Mutating a nanobody against a glycosyl hydrolase family 2 sugar binding domain-containing protein

The target is a glycosyl hydrolases family 2 sugar binding domain-containing protein from unclassified Candidatus Puniceispirillum.

Target sequence, possibly a single domain: MSAETLIDVDGWATPPTLDTAVYPDPVGGWNLNVMTTNFTFDAAAAGLENVEGHGHAHVYVNGVKLGRVYGDWYHIGMLPLGRNDVSVSLYANDHSGLACDGIKITSSSTVIVEQ

Starting nanobody, numbered sequentially along the chain: QVKLEESGGGLVQAGGSLRLSCAASERIFSTRAVAWFRQAPGAEREFVAVINSSGVDTYYADSVKGRFTISRDNAKVTVYLQMNNLKREDTAVYFCAVGKTSTMRKKEEYYAYWGQGTQVTVSS

This is the structural model for those sequences.
Amino acid sequence: MSAETLIDVDGWATPPTLDTAVYPDPVGGWNLNVMTTNFTFDAAAAGLENVEGHGHAHVYVNGVKLGRVYGDWYHIGMLPLGRNDVSVSLYANDHSGLACDGIKITSSSTVIVEQ
Amino acid sequence: QVKLEESGGGLVQAGGSLRLSCAASERIFSTRAVAWFRQAPGAEREFVAVINSSGVDTYYADSVKGRFTISRDNAKVTVYLQMNNLKREDTAVYFCAVGKTSTMRKKEEYYAYWGQGTQVTVSS
Repeated sequence: MSAETLIDVDGWATPPTLDTAVYPDPVGGWNLNVMTTNFTFDAAAAGLENVEGHGHAHVYVNGVKLGRVYGDWYHIGMLPLGRNDVSVSLYANDHSGLACDGIKITSSSTVIVEQ
Repeated sequence: QVKLEESGGGLVQAGGSLRLSCAASERIFSTRAVAWFRQAPGAEREFVAVINSSGVDTYYADSVKGRFTISRDNAKVTVYLQMNNLKREDTAVYFCAVGKTSTMRKKEEYYAYWGQGTQVTVSS
């Protein structure tokens, strides 16, 4: 069953880009850096009408949504031992997923947690 | 300007495999998505596969999904296309292309630099 509406940003004047990286937190756990261009994080508008270039990101760990991201950094916390997939996708204010040229705007990282 | 050189093409029997390489002259390659396109004689050039700048995210044309694997080695400034279970319809000149951004795109207009192409011929 389809869960998401997608908006294709191909027609936008300046389509957004997305890059991410995951770093160990000095105290414990992991921190996610979210780097965008042509995109404004807009927490006050979440769930409201769309503004081109505004929205938020969703972070997923091993396919499970962990939360919404409205800024450059997100504290993931602890991750399970072994291989972890950390995936981030961009969303419009109305929670539609953003796609470029039919490809969802996503950036993924692999984190190996060892004991 | 970024110069791209494809290699690894050749003649192969149906069901066989080839690995294409695309080497770039400039490290700006490592900040960009890279795609493979192909063009059969008399046809329009078509999208095959794309990999984002980090090399973690990929997207494939339906006709090659499950048979082709795109990968990259940013330290060597090179992208690869592993082509398995080749079919006659895979016969084409294969081009690598470096995107204008880190984002994966299918349309040719989003690619700034193109190689000269390498011929892949699949015989039955």

All structures and outcomes here are computed predictions, and none has been tested by experiment.

Trial 1. With S to V at position 54 in the binder's CDR2, the predicted complex appears less stable than the starting one. S54 only grazes target S108, and valine finds no steady partner. Elsewhere, binder S53 loses its hydrogen bond to target D19, binder T101 leaves target T17, and binder K107 loses its salt bridge to target D10, so the cost may be indirect. The starting design stays.

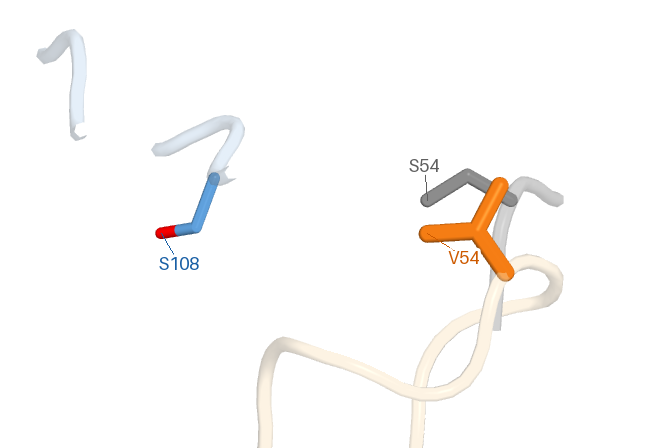
S to V at position 54, with the old side chain in gray, the new one in orange and target S108 in blue. Here and below, any dashes link polar atoms that lie close in one sampled model; some don't hold up in repeat predictions, and the text doesn't count them.

Trial 2. With D to H at position 57 and M to L at position 104, predicted binding worsens sharply. D57 in CDR2 lies against target S107 and S108, hydrogen bonding to both the backbone and side chain of S108, while M104 in CDR3 rests on target I103. The variant cannot be placed reliably, so either mutation could be responsible. Neither is kept.

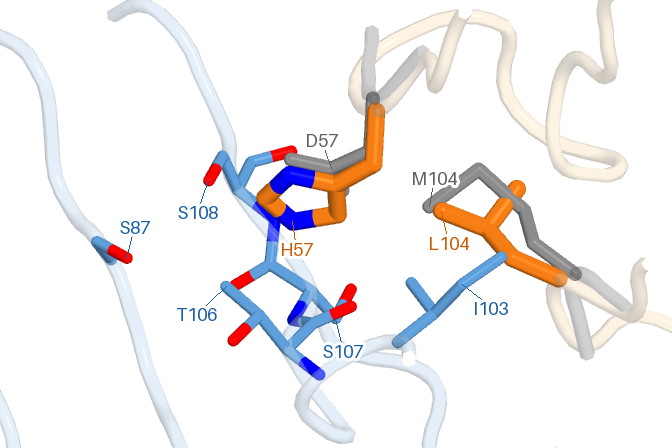
D to H at position 57 and M to L at position 104, laid onto the earlier pose near target I103, S107 and S108.

Trial 3. Carrying T to L at position 103, the binder is about unchanged in predicted binding. Leucine keeps threonine's contact with target C100 and also reaches target T17. However, the links from binder S53 to target D19 and from binder K107 to target D10 disappear, perhaps cancelling the gain. Threonine stays.

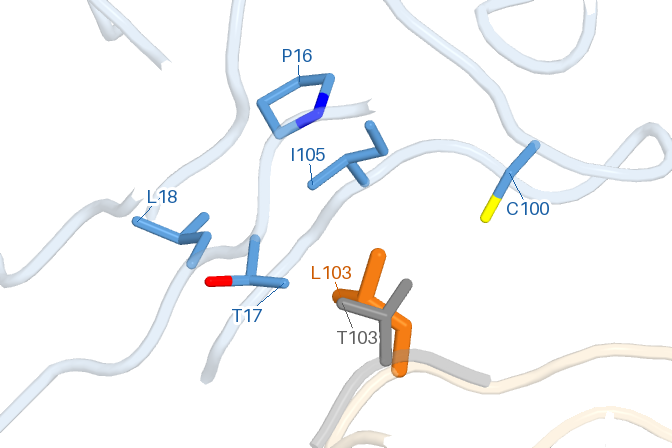
T to L at position 103, with target T17, L18 and C100.

Trial 4. With Y to M at position 59 and Y to K at position 110, the modelled complex appears far less stable than the best design so far. Y59 leans on target I103, and Y110 hydrogen bonds to target D10. Lysine might seem a natural partner for aspartate, but no trustworthy pose emerges, and the two effects cannot be separated. Both tyrosines stay.

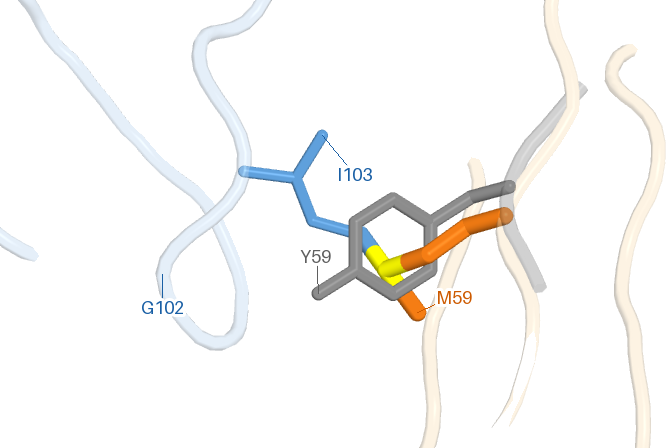
Y to M at position 59, beside target G102 and I103.

Trial 5. With S to V at position 54 and E to K at position 109, predicted binding improves greatly. The binder shifts, and V54 settles against target S108 and S109. Binder T101 and S102 gain contacts with target D19, and S102 also bonds to target S107, while binder S53, V56 and D57 give up contacts. Valine alone hurt in trial 1, so K109 makes the difference, at least alongside V54. Neither E109 nor K109 touches the target steadily, but the charge reversal plausibly suits a surface bearing target D10 and D101. Both mutations carry forward.

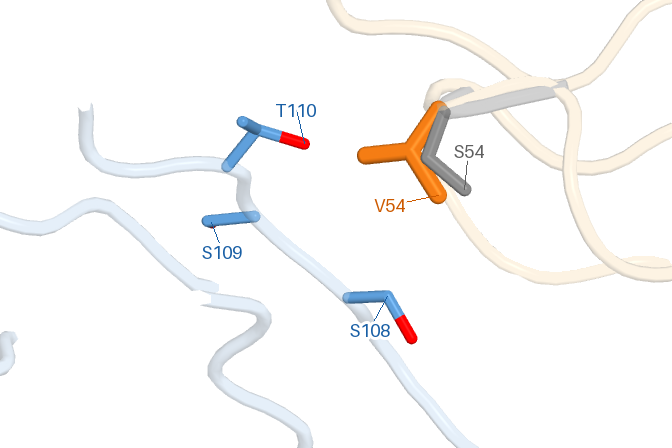
S to V at position 54 near target S108, S109 and T110, with the old binder laid onto the new pose.

Trial 6. Carrying N to L at position 52, S to H at position 102 and M to Q at position 104, the binder is severely impaired in predicted binding. Beforehand, N52 brushes target S108, S102 hydrogen bonds to target D19 and S107, and M104 covers target I103. Histidine may crowd its site, and glutamine may be too polar for an isoleucine partner, but without a dependable pose these are guesses. All are dropped.

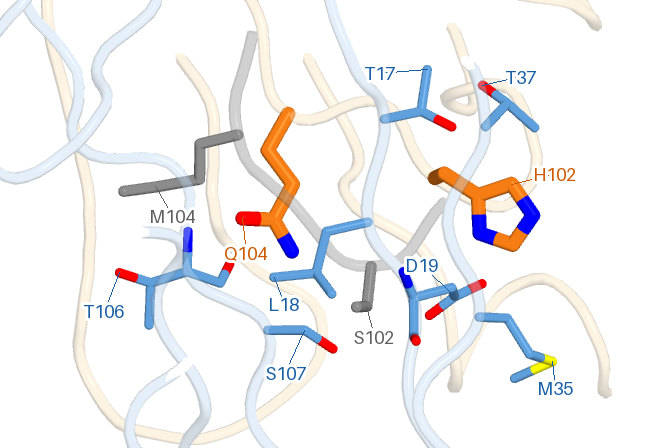
S to H at position 102 and M to Q at position 104, laid onto the earlier pose with target L18, D19, T106 and S107.

Trial 7. With V to I at position 50, Y to T at position 59 and S to R at position 102, the computed complex appears much less stable. V50 skims target I103, Y59 presses against it, and S102 bonds to target D19 and S107. Arginine could pair with that aspartate in principle, but may be too bulky. The variant's placement is too uncertain to single out a cause, and the trial 5 design stands.

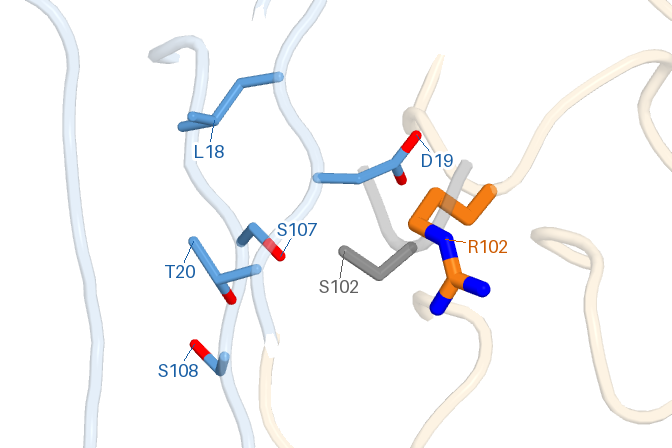
S to R at position 102, with target D19, T20 and S107.

Trial 8. With V to S at position 54, T to S at position 103 and K to E at position 109, predicted binding worsens greatly. Packing by V54 on target S108 and S109 fades to a light touch. T103 sits against target L18, T106 and S107, whereas serine hydrogen bonds to the backbones of L18 and T106. Position 109 still has no steady partner, and binder K107 loses a salt bridge to target D101. Since this also undoes trial 5, the loss cannot be pinned on S103. Nothing is kept.

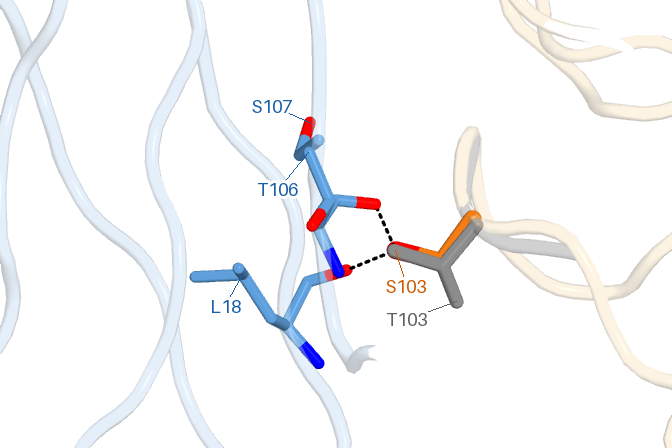
T to S at position 103, with target L18, T106 and S107.

Trial 9. Carrying F to L at position 29, S to T at position 30 and S to P at position 102, the binder is improved in predicted binding. The two CDR1 positions have no steady target contact before or after. Proline trades serine's hydrogen bonds for packing against target D19, and the pose moves. Binder V54 loses its packing and binder T101 leaves target D19, but binder V56 returns to target S108, and binder D57 regains target S107 and the backbone of S108. Proline may stiffen CDR3 usefully, though its contribution is not isolated. All three carry forward.

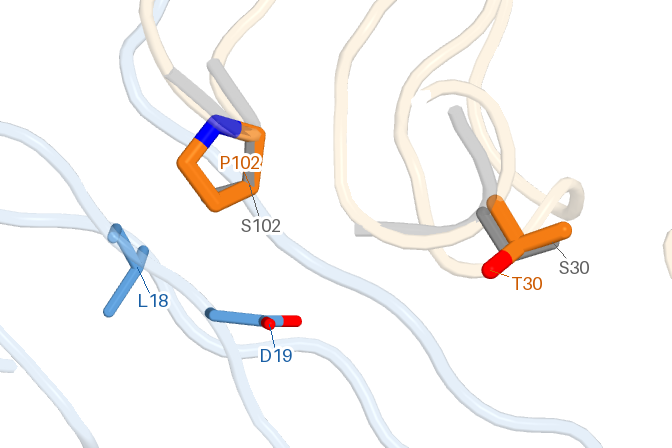
S to P at position 102 and S to T at position 30, with target L18 and D19 and the old binder laid onto the new pose.

Trial 10. With V to S at position 54, the predicted complex appears more stable than the best design so far. In this pose valine only brushes target D19, T20, S107 and S108, and serine just grazes S108. The contacts explain little, though a small polar residue may be preferable where valine has nothing to pack against firmly. Serine is kept.

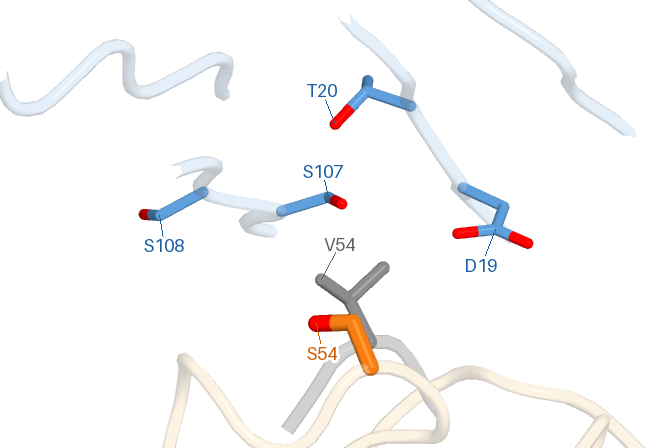
V to S at position 54, with target D19, T20, S107 and S108.

Trial 11. With R to W at position 105, predicted binding worsens sharply. Arginine hydrogen bonds to the backbone of target P16 and lies against target C100. Tryptophan keeps C100 and adds target V9 and P15, but gives up the bond and the positive charge, which apparently matter more than extra nonpolar contact. Arginine stays.

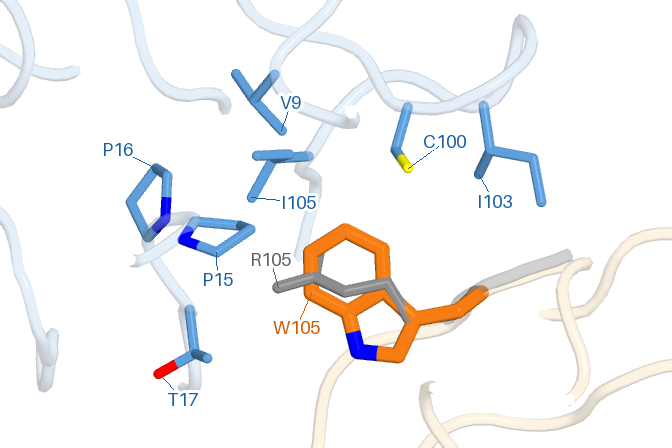
R to W at position 105, with target V9, P15, P16 and C100.

Trial 12. Carrying T to V at position 103, the binder is strongly impaired in predicted binding. Threonine touches target T17 and hydrogen bonds to the backbone of target L18. Valine is nearly the same shape and packs against target T17, L18 and I105, but has no hydroxyl. That suggests the bond matters in this pose. Leucine was tolerated in trial 3, when there was no such bond to lose. Threonine stays.

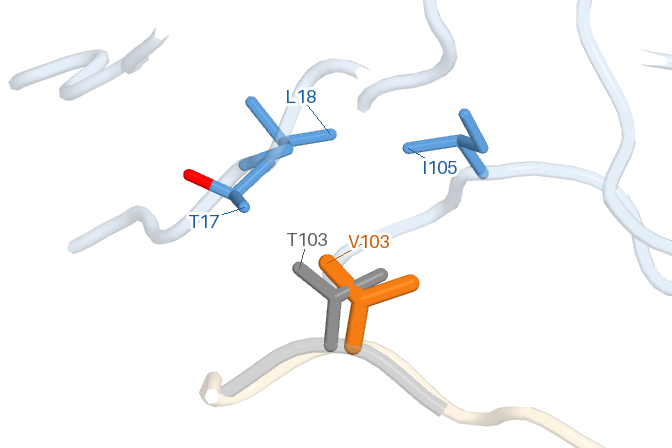
T to V at position 103, with target T17, L18 and I105.

Trial 13. With V to G at position 56 and M to Y at position 104, the modelled complex appears far less stable. Glycine removes the side chain that meets target S108, and tyrosine puts a rigid ring where flexible methionine fits target I103. Either could hurt, and there is no reliable pose to consult. Both are discarded.

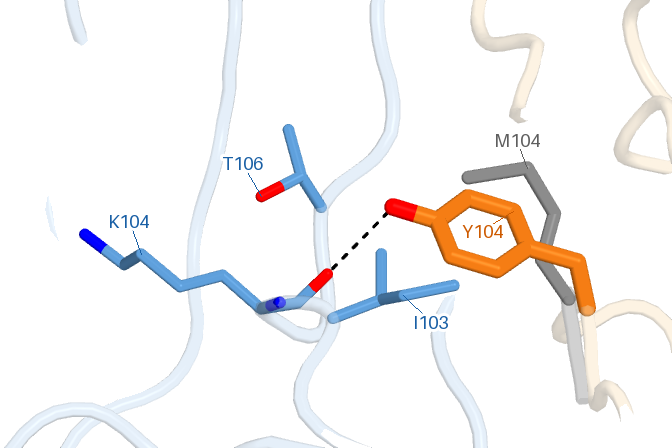
M to Y at position 104, with target I103, K104 and T106.

Trial 14. With V to M at position 56 and Y to F at position 59, predicted binding roughly holds. M56 still meets target S108 and F59 still meets target I103, suggesting that the tyrosine hydroxyl is dispensable. The trial 10 design remains the best so far.

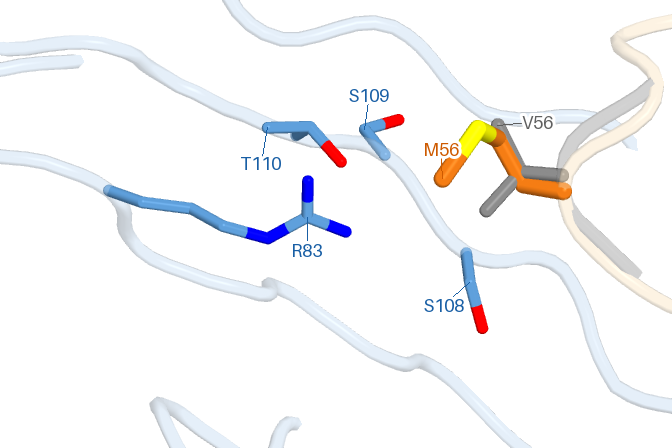
V to M at position 56, with target R83, S108, S109 and T110.

Trial 15. Carrying V to L at position 56, the binder is essentially unchanged in predicted binding. Leucine keeps valine's contact with target S108 and extends to target S109, with no evident benefit from the added reach. Valine stays.

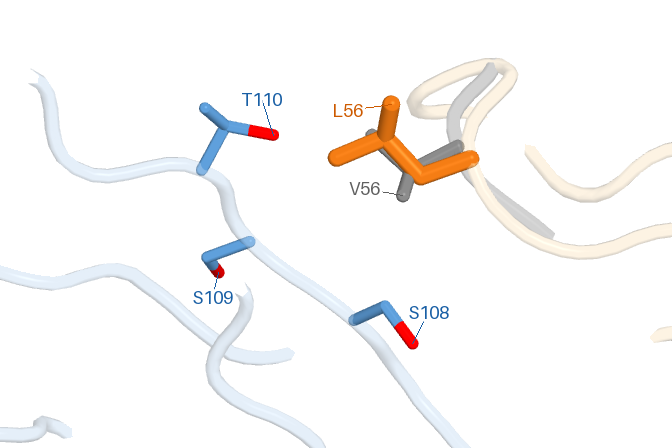
V to L at position 56, with target S108, S109 and T110.

Trial 16. With V to G at position 56, D to N at position 57 and T to V at position 103, the computed complex appears much less stable. The binder shifts, G56 hardly reaches the target, and N57 bonds to the backbone of target T106 instead of S108. V103 moves from target T17 and L18 to target C100. Binder S54 gains a bond to target D19, and binder R105 swaps target P16 for D10 and D101, while binder T101 and P102 lose their packing. V103 was already costly alone, so the others' share is unclear. None is kept.

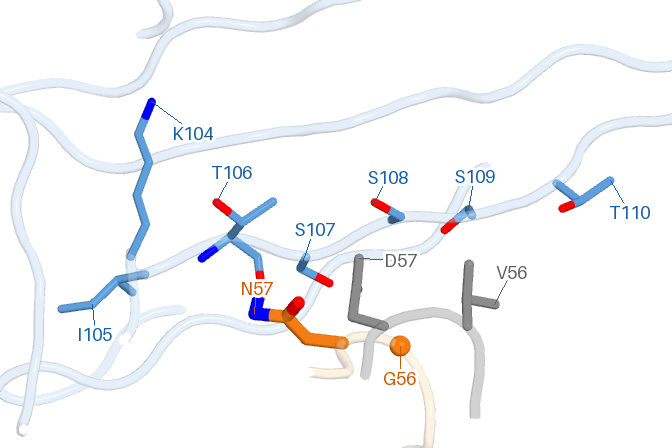
D to N at position 57 and V to G at position 56, with target T106, S107 and S108.

The overall best is the trial 10 design, predicted to bind far better than the start and modelled with a confident interface. It carries F to L at position 29, S to T at position 30, S to P at position 102 and E to K at position 109.

Final sequence: QVKLEESGGGLVQAGGSLRLSCAASERILTTRAVAWFRQAPGAEREFVAVINSSGVDTYYADSVKGRFTISRDNAKVTVYLQMNNLKREDTAVYFCAVGKTPTMRKKEKYYAYWGQGTQVTVSS

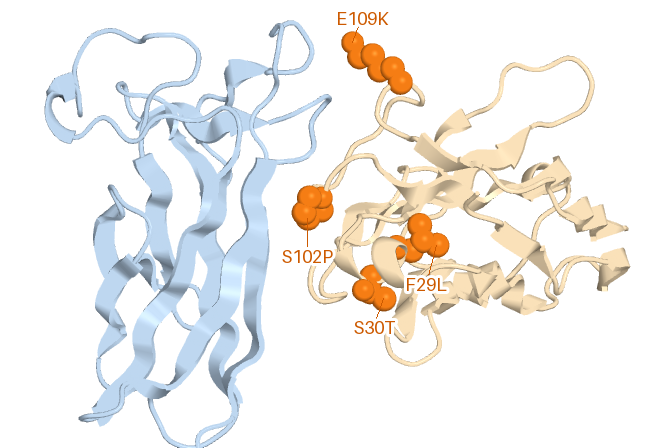
The final complex, with the target in pale blue, the binder in pale orange and side chains that differ from the start as orange spheres.

So what does this target want? The predictions favor a positively charged CDR3 facing its acidic loops. Binder K106 and K107 engage target D101, while binder K107, Y110 and, in the final pose, K109 engage target D10. They also favor hydrogen bonds to the target backbone, from binder T103 to L18, binder R105 to P16 and probably binder D57 to S108.

For packing, the favored arrangement has an aromatic ring at binder position 59 and methionine at 104 against target I103, with valine, leucine or methionine at binder position 56 against target S108. In the final pose, serine suits binder position 54, and compact proline at 102 fits against target D19. The clearest things to avoid are valine at 103 and tryptophan at 105, which trade hydrogen bonds for nonpolar contact. Bulky residues at 102, glycine at 56 and replacements for binder D57, M104 or Y110 also look risky, though they appear only alongside other mutations.